The edge of a β-strand poses a chemical problem. Its backbone amides and carbonyls must trade water for well-aligned partners, while the surrounding side chains, some oily and some charged, need neighbors that fit. Here that edge belongs to a B30.2/SPRY domain-containing protein from Hyphomonas sp., and the binder is a 79-residue minibinder.

Target sequence, possibly a single domain: MSNGNTVVTTTNADFYGAAGTIGASSGKYYWEVKLTTSTYSFVGVDYNPGESFRNNTSSNTAHTYLIYPGNGSIYHNSAITSYGSAYSQGDIVGIAMDLDNSKLYFRKNGDAWFNSGDPTSGSTGTGAFALTAGETYFPFVGDSTSGYGAVTSTNFGNGFFGTTAISSEGTNASNNGKFEYDVPTGYTALSTKGLNE

Starting binder: GKRIGIVFPLDVDGKRFFIYAEVVFPDETLTLQQMERKALKFIKENINEIKRRILESGKKEGTFYMGNEEFIMKFSFYQ

Nothing here is measured: all structures and binding effects are computational predictions.

The binder lays its first strand along target residues 20 to 23, with its other strands and a helix making contacts on either side. Each design mutates the reference, meaning the best binder so far.

## Design 1: I6W

Q: Binder Ile6 rests against target Gly20. Is the I6W variant predicted to be a stronger or a weaker candidate?

A: Neither; it seems equivalent, and the reference stays. Trp6 lies against target Thr21 and Ile22. Small gains and losses elsewhere may cancel out.

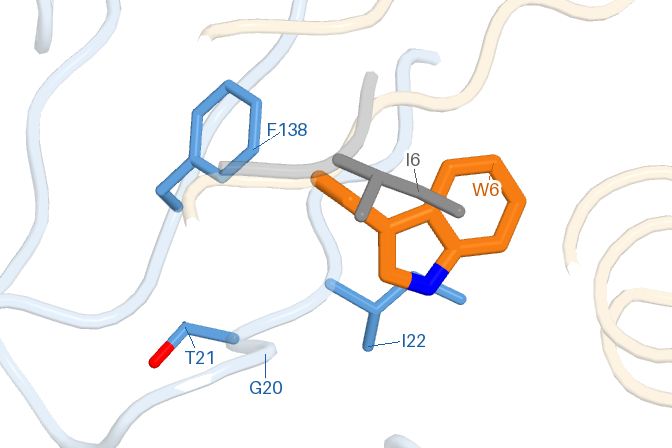
I6W near target Gly20, Thr21 and Ile22, with the old side chain gray, the new one orange and target residues blue. Throughout, dashed lines are the polar contacts of just the one model drawn; the text counts only contacts that most of the models share.

## Design 2: F18W+E61M+F77E

Q: Binder Phe18 sits against target Pro49, Gly50 and Phe53. Binder Glu61 forms a salt bridge with target Arg54, which binder Phe77 grazes. How does F18W+E61M+F77E change predicted affinity?

A: It falls, and no reliable binding arrangement emerges. Methionine cannot keep the salt bridge and tryptophan may crowd the target, but the effects cannot be separated.

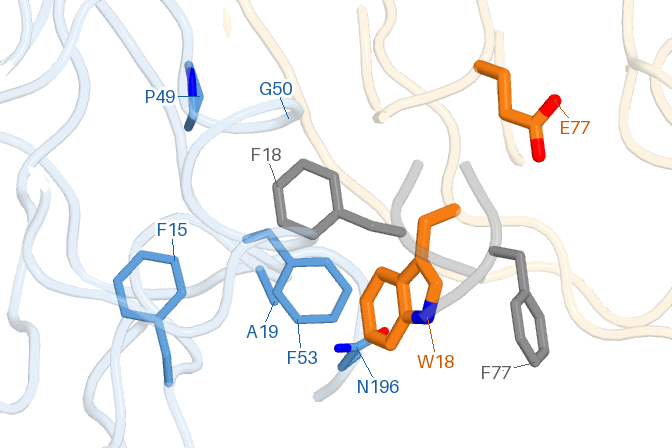
F18W and F77E near target Pro49, Gly50 and Phe53.

## Design 3: V7I+F8Y+E36F

Q: Binder Val7 pairs its backbone with target Gly20 and Thr21 and touches Phe138. Binder Phe8 skims target residues 18 to 20, while binder Glu36 contacts target Ile22 and hydrogen-bonds to Ser191. True or false: V7I+F8Y+E36F is predicted to favor binding.

A: False; it is predicted to disfavor binding, and the binder's placement becomes uncertain. Phenylalanine cannot make the glutamate's hydrogen bond, though any of the mutations could be responsible.

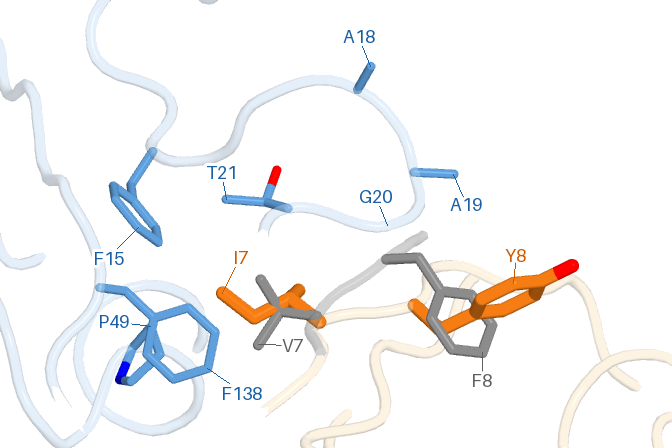
V7I and F8Y near target Ala19, Gly20, Thr21 and Phe138.

## Design 4: V7W

Q: Binder Val7 sits in the paired strand, against target Phe138. Does V7W undermine what the reference already does well?

A: Yes, predicted binding weakens, with no dependable model of the complex. An indole is probably too large to fit while the backbones stay paired.

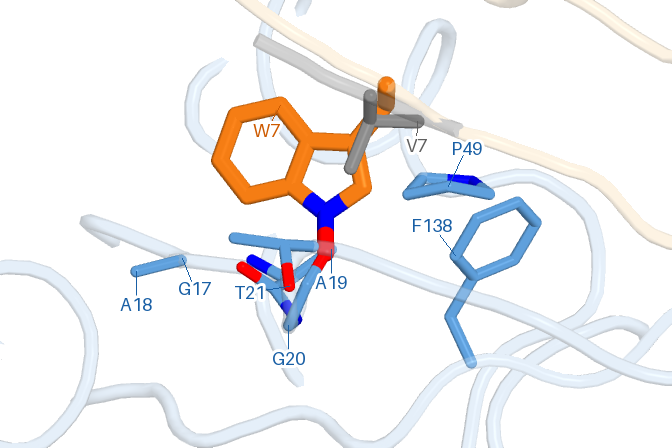
V7W near target Gly20, Thr21, Pro49 and Phe138.

## Design 5: S76R

Q: Binder Ser76 touches target Arg54. Is the predicted effect of S76R on affinity positive, negative or null?

A: Essentially null, so it is not kept. Arg76 forms a salt bridge with target Glu51 and a hydrogen bond to the Gly50 backbone. It also lies against the target's positively charged Arg54, and repulsion may offset the gains.

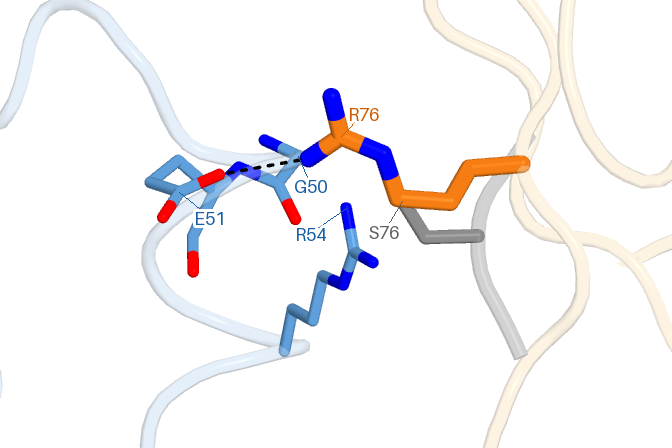
S76R near target Gly50, Glu51 and Arg54.

## Design 6: G5D+E36D+E61L

Q: Binder Gly5 pairs with the backbone of target Gly23. Binder Glu36 reaches target Ile22 and Ser191, and binder Glu61 reaches target Arg54. Is G5D+E36D+E61L predicted to make a stronger or a weaker candidate?

A: Much weaker, it seems, with no trustworthy docking. The mutations put a charge at the strand pairing, shorten a hydrogen-bonding side chain and remove a salt bridge. Each could contribute.

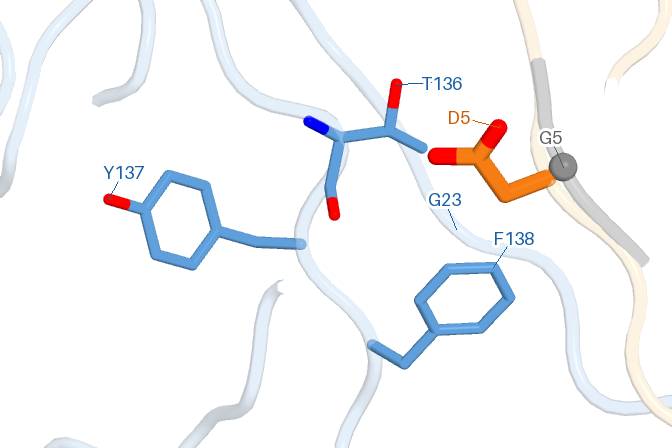
G5D, laid onto the reference's pose, near target Gly23, Thr136 and Phe138.

## Design 7: R3Y+Q33Y+E36L

Q: Binder Arg3 hydrogen-bonds with target Ser25, Gly134 and Thr136. Binder Gln33 brushes target Ala189 and Thr192, and binder Glu36 meets target Ile22 and Ser191. What happens to predicted affinity with R3Y+Q33Y+E36L?

A: It falls sharply, and the binder finds no clear position. Giving up the polar contacts of arginine and glutamate is a plausible cause, but no mutation is isolated.

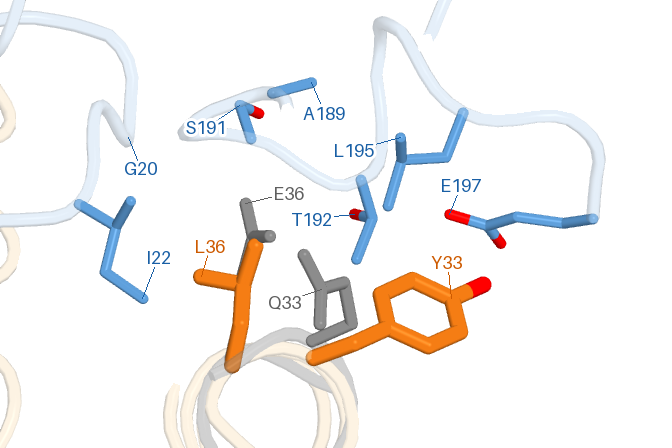
Q33Y and E36L, laid onto the reference's pose, near target Ile22, Ala189, Ser191 and Thr192.

## Design 8: V7L

Q: Binder Val7 contacts target Gly20, Thr21 and Phe138. True or false: V7L is predicted to favor binding.

A: False; predicted binding is about the same, and valine stays. Leu7 keeps target Thr21 and Phe138 and reaches Pro49 and Phe53. However, the binder shifts, the backbone bond to target Gly20 disappears, and binder Phe18 leaves target Pro49 and Gly50. This looks like an even trade.

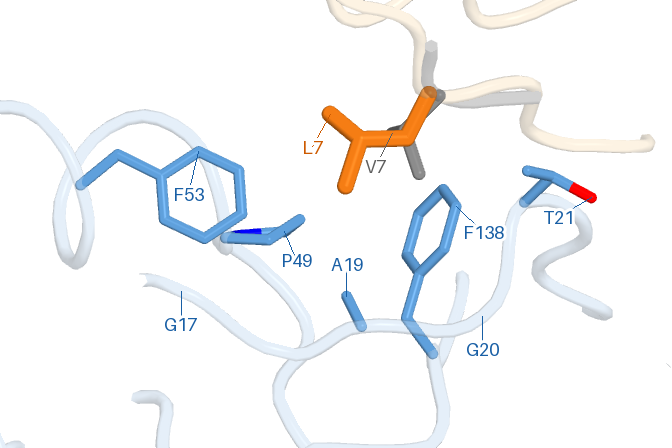
V7L near target Thr21, Pro49, Phe53 and Phe138.

## Design 9: V7Y

Q: Binder Val7 tucks against target Phe138 while bonding to the target's strand. Does V7Y undermine that arrangement?

A: Yes, predicted binding drops, and the complex is poorly defined. With leucine tolerated and tryptophan disfavored, the likely explanation is too little room for a rigid aromatic ring.

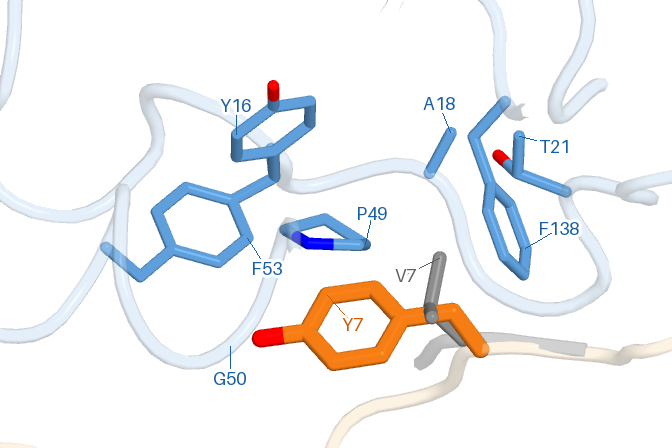
V7Y near target Thr21, Pro49, Phe53 and Phe138.

## Design 10: R3Q+V7N+L32P

Q: Binder Arg3 bonds with target Ser25, Gly134 and Thr136, and binder Val7 meets the target's strand and Phe138. Binder Leu32 nestles among target Ile22, Ala24, Tyr29 and Leu190. Is the predicted effect of R3Q+V7N+L32P positive, negative or null?

A: Strongly negative, leaving no credible bound structure. Proline could distort the binder's helix, asparagine brings polarity to an oily contact, and glutamine has less reach than arginine. Their shares are unknown.

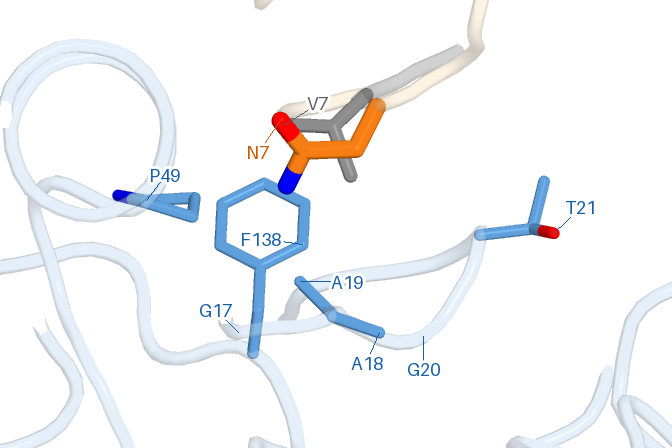
V7N near target Gly20, Thr21 and Phe138.

## Design 11: L32R

Q: Binder Leu32 covers target Ile22, Ala24, Tyr29 and Leu190. Is L32R alone predicted to give a stronger or a weaker candidate?

A: Weaker, it seems, and where the binder sits is unclear. This patch is largely hydrophobic and probably offers little to repay stripping water from a charged group.

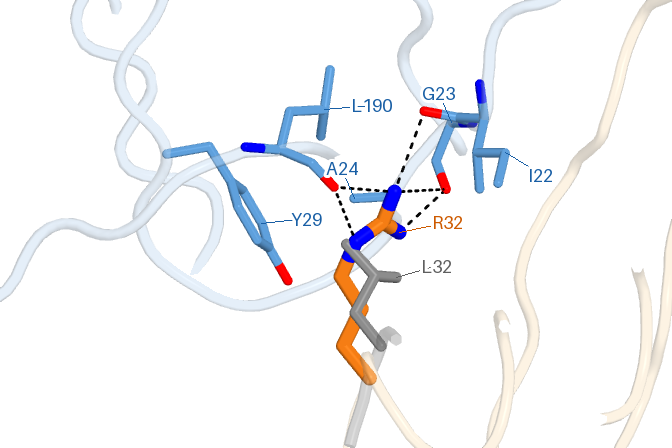
L32R near target Ile22, Ala24, Tyr29 and Leu190.

## Design 12: G5K

Q: Binder Gly5 is hydrogen-bonded to target Gly23, backbone to backbone. How does predicted affinity respond to G5K?

A: It falls steeply, with no convincing complex. Having no side chain probably lets glycine bring the strands close together. The earlier design containing G5D fits that reading, although it carries other mutations.

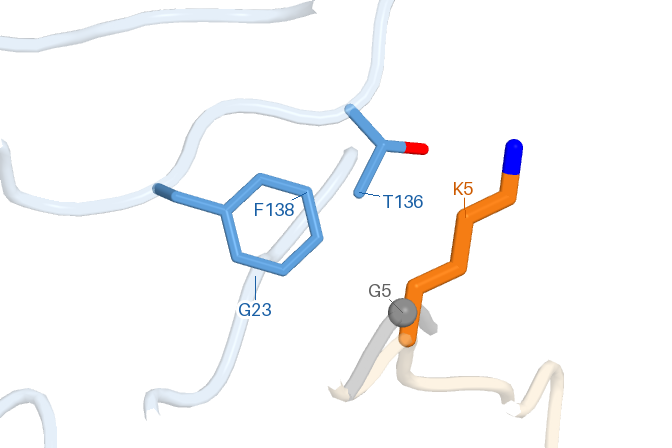
G5K near target Gly23, Thr136 and Phe138.

## Design 13: Y20L

Q: Binder Tyr20, on the second strand, leans on target Phe138. True or false: Y20L is predicted to favor binding.

A: True, and this becomes the reference. Leu20 keeps the Phe138 contact. Binder Glu36 gains a hydrogen bond to the backbone of target Lys193, while binder Ile4 leaves target Ile22. A smaller, purely nonpolar side chain may fit more easily against the ring.

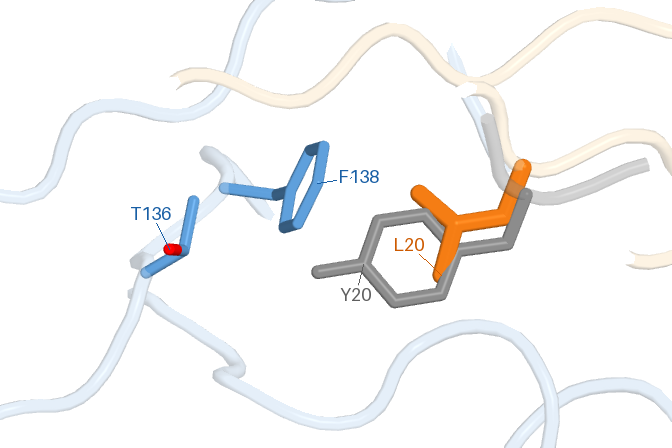
Y20L near target Thr136 and Phe138.

## Design 14: I43L

Q: Binder Ile43, in the helix, touches target Leu195. Does adding I43L undermine the reference?

A: No, it builds on it in the prediction, and the new reference carries Y20L+I43L. Leu43 itself makes no lasting target contact. Binder Val7 and Leu20 now reach target Pro49, and binder Tyr78 reaches target Gly50, though contacts with target Phe15 and Ile22 are lost. Leucine may suit the helix better, so the benefit could be indirect.

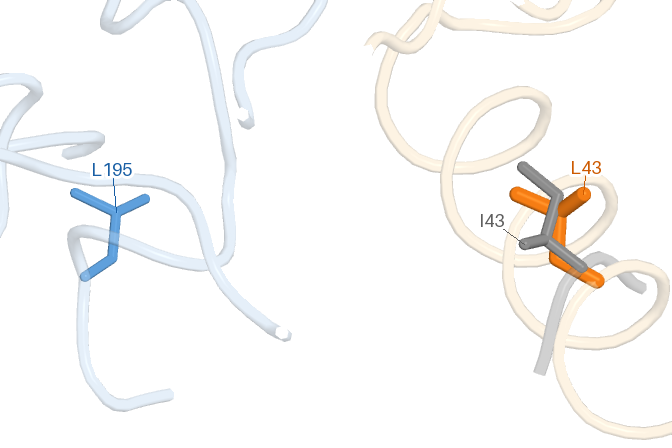
I43L near target Leu195.

## Design 15: P9F

Q: Binder Pro9 has no consistent target contact in the current reference. Is the predicted effect of P9F positive, negative or null?

A: Strongly negative, so the reference stands. Phe9 reaches target Phe53, but binder Val7 loses target Pro49, and binder Tyr78 loses target Gly50 and Arg54. The new ring may disturb its neighbors more than its own contact, and small gains elsewhere, can repay.

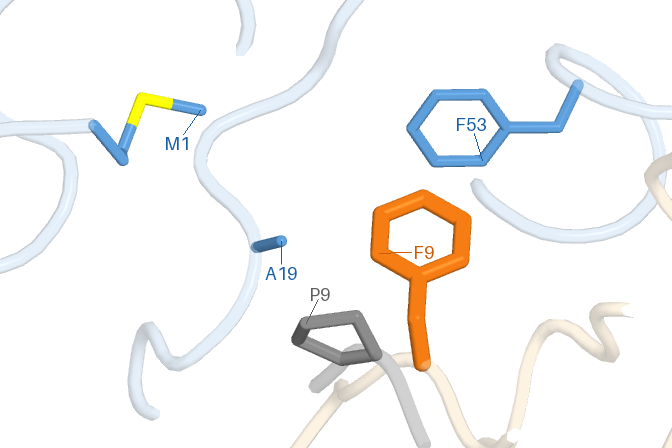
P9F near target Ala19 and Phe53.

## Design 16: Y78W

Q: Binder Tyr78 lies against target Gly50, Phe53 and Arg54. Is Y78W predicted to make a stronger or a weaker candidate?

A: Much weaker, it seems. Trp78 touches the same residues, so the contacts do not explain the drop. The larger ring or the missing hydroxyl might matter.

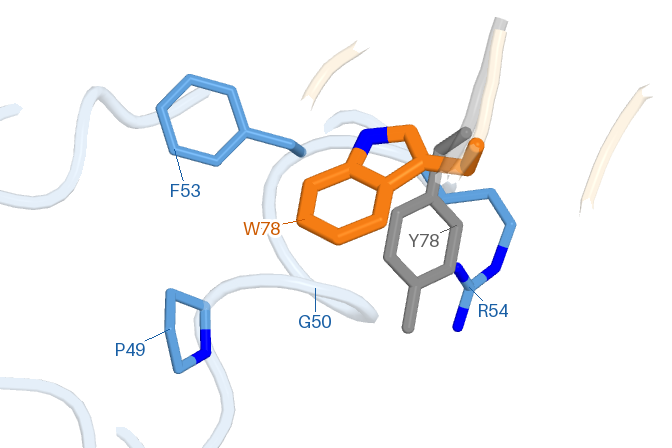
Y78W near target Gly50, Phe53 and Arg54.

## Design 17: P9F+A39T+F75L

Q: Binder Pro9, Ala39 and Phe75 all lack persistent target contacts. What does P9F+A39T+F75L do to predicted affinity?

A: It rises, and all three mutations are kept. Phe9 again meets target Phe53, this time without those neighboring losses. Binder Ile4 regains target Ile22, and binder Leu32 regains target Ile22 and Ala24. Thr39 and Leu75 make no regular target contact. Since P9F alone does badly, one or both probably adjust the binder's own packing, perhaps accommodating the ring.

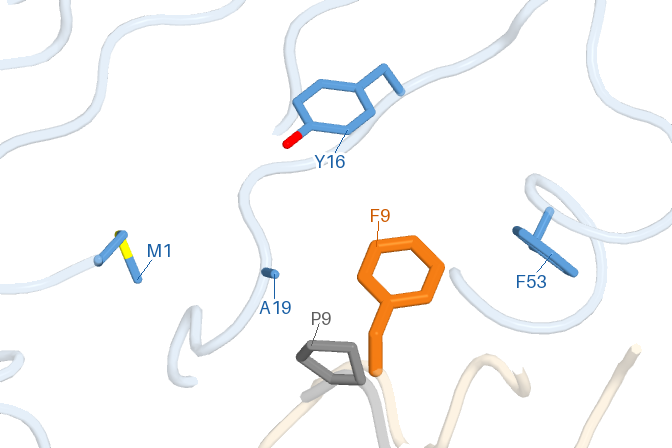
P9F near target Tyr16, Ala19 and Phe53.

## What the target wants

The best design is this last one, P9F+Y20L+A39T+I43L+F75L. Its predicted binding is far better than the starting binder's, and its interface is modelled with confidence.

Final binder: GKRIGIVFFLDVDGKRFFILAEVVFPDETLTLQQMERKTLKFLKENINEIKRRILESGKKEGTFYMGNEEFIMKLSFYQ

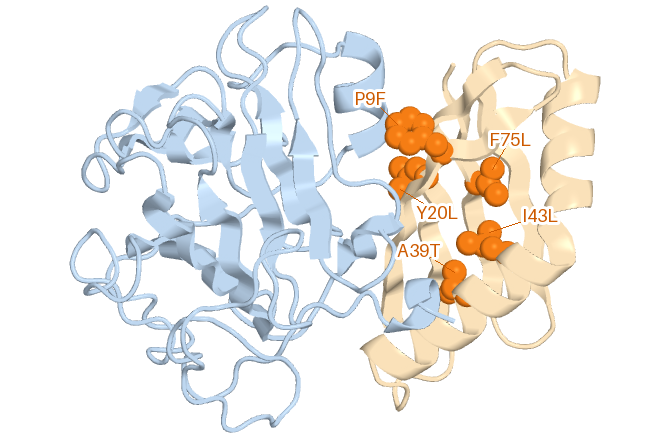
The final complex, with the target pale blue, the binder pale orange and side chains that differ from the start as orange spheres.

The predictions favor a closely paired first strand, with binder positions 3, 5 and 7 bonding to target Ser25, Gly23 and Thr21. Position 5 is best left as glycine. Position 7 suits valine or leucine, while tyrosine and tryptophan do worse.

Beside that strand, they favor modest aliphatic side chains: binder Leu20 against target Pro49 and Phe138, and binder Leu32 against target Ile22, Ala24 and Tyr29, where arginine is disfavored. Binder Phe18 and Tyr78 cover the target helix around Phe53, and tryptophan at 78 is one to avoid. Binder Phe9 joins them, but is favored only in the design that also carries A39T+F75L.

Binder Arg3, Glu36 and Glu61 remain, the last paired with target Arg54. Every design replacing any of them is predicted to bind worse, but always with other mutations present, so their individual importance is uncertain. Extra contacts alone, as with arginine at binder position 76, need not help. The predictions favor side chains that fit without displacing the contacts around them.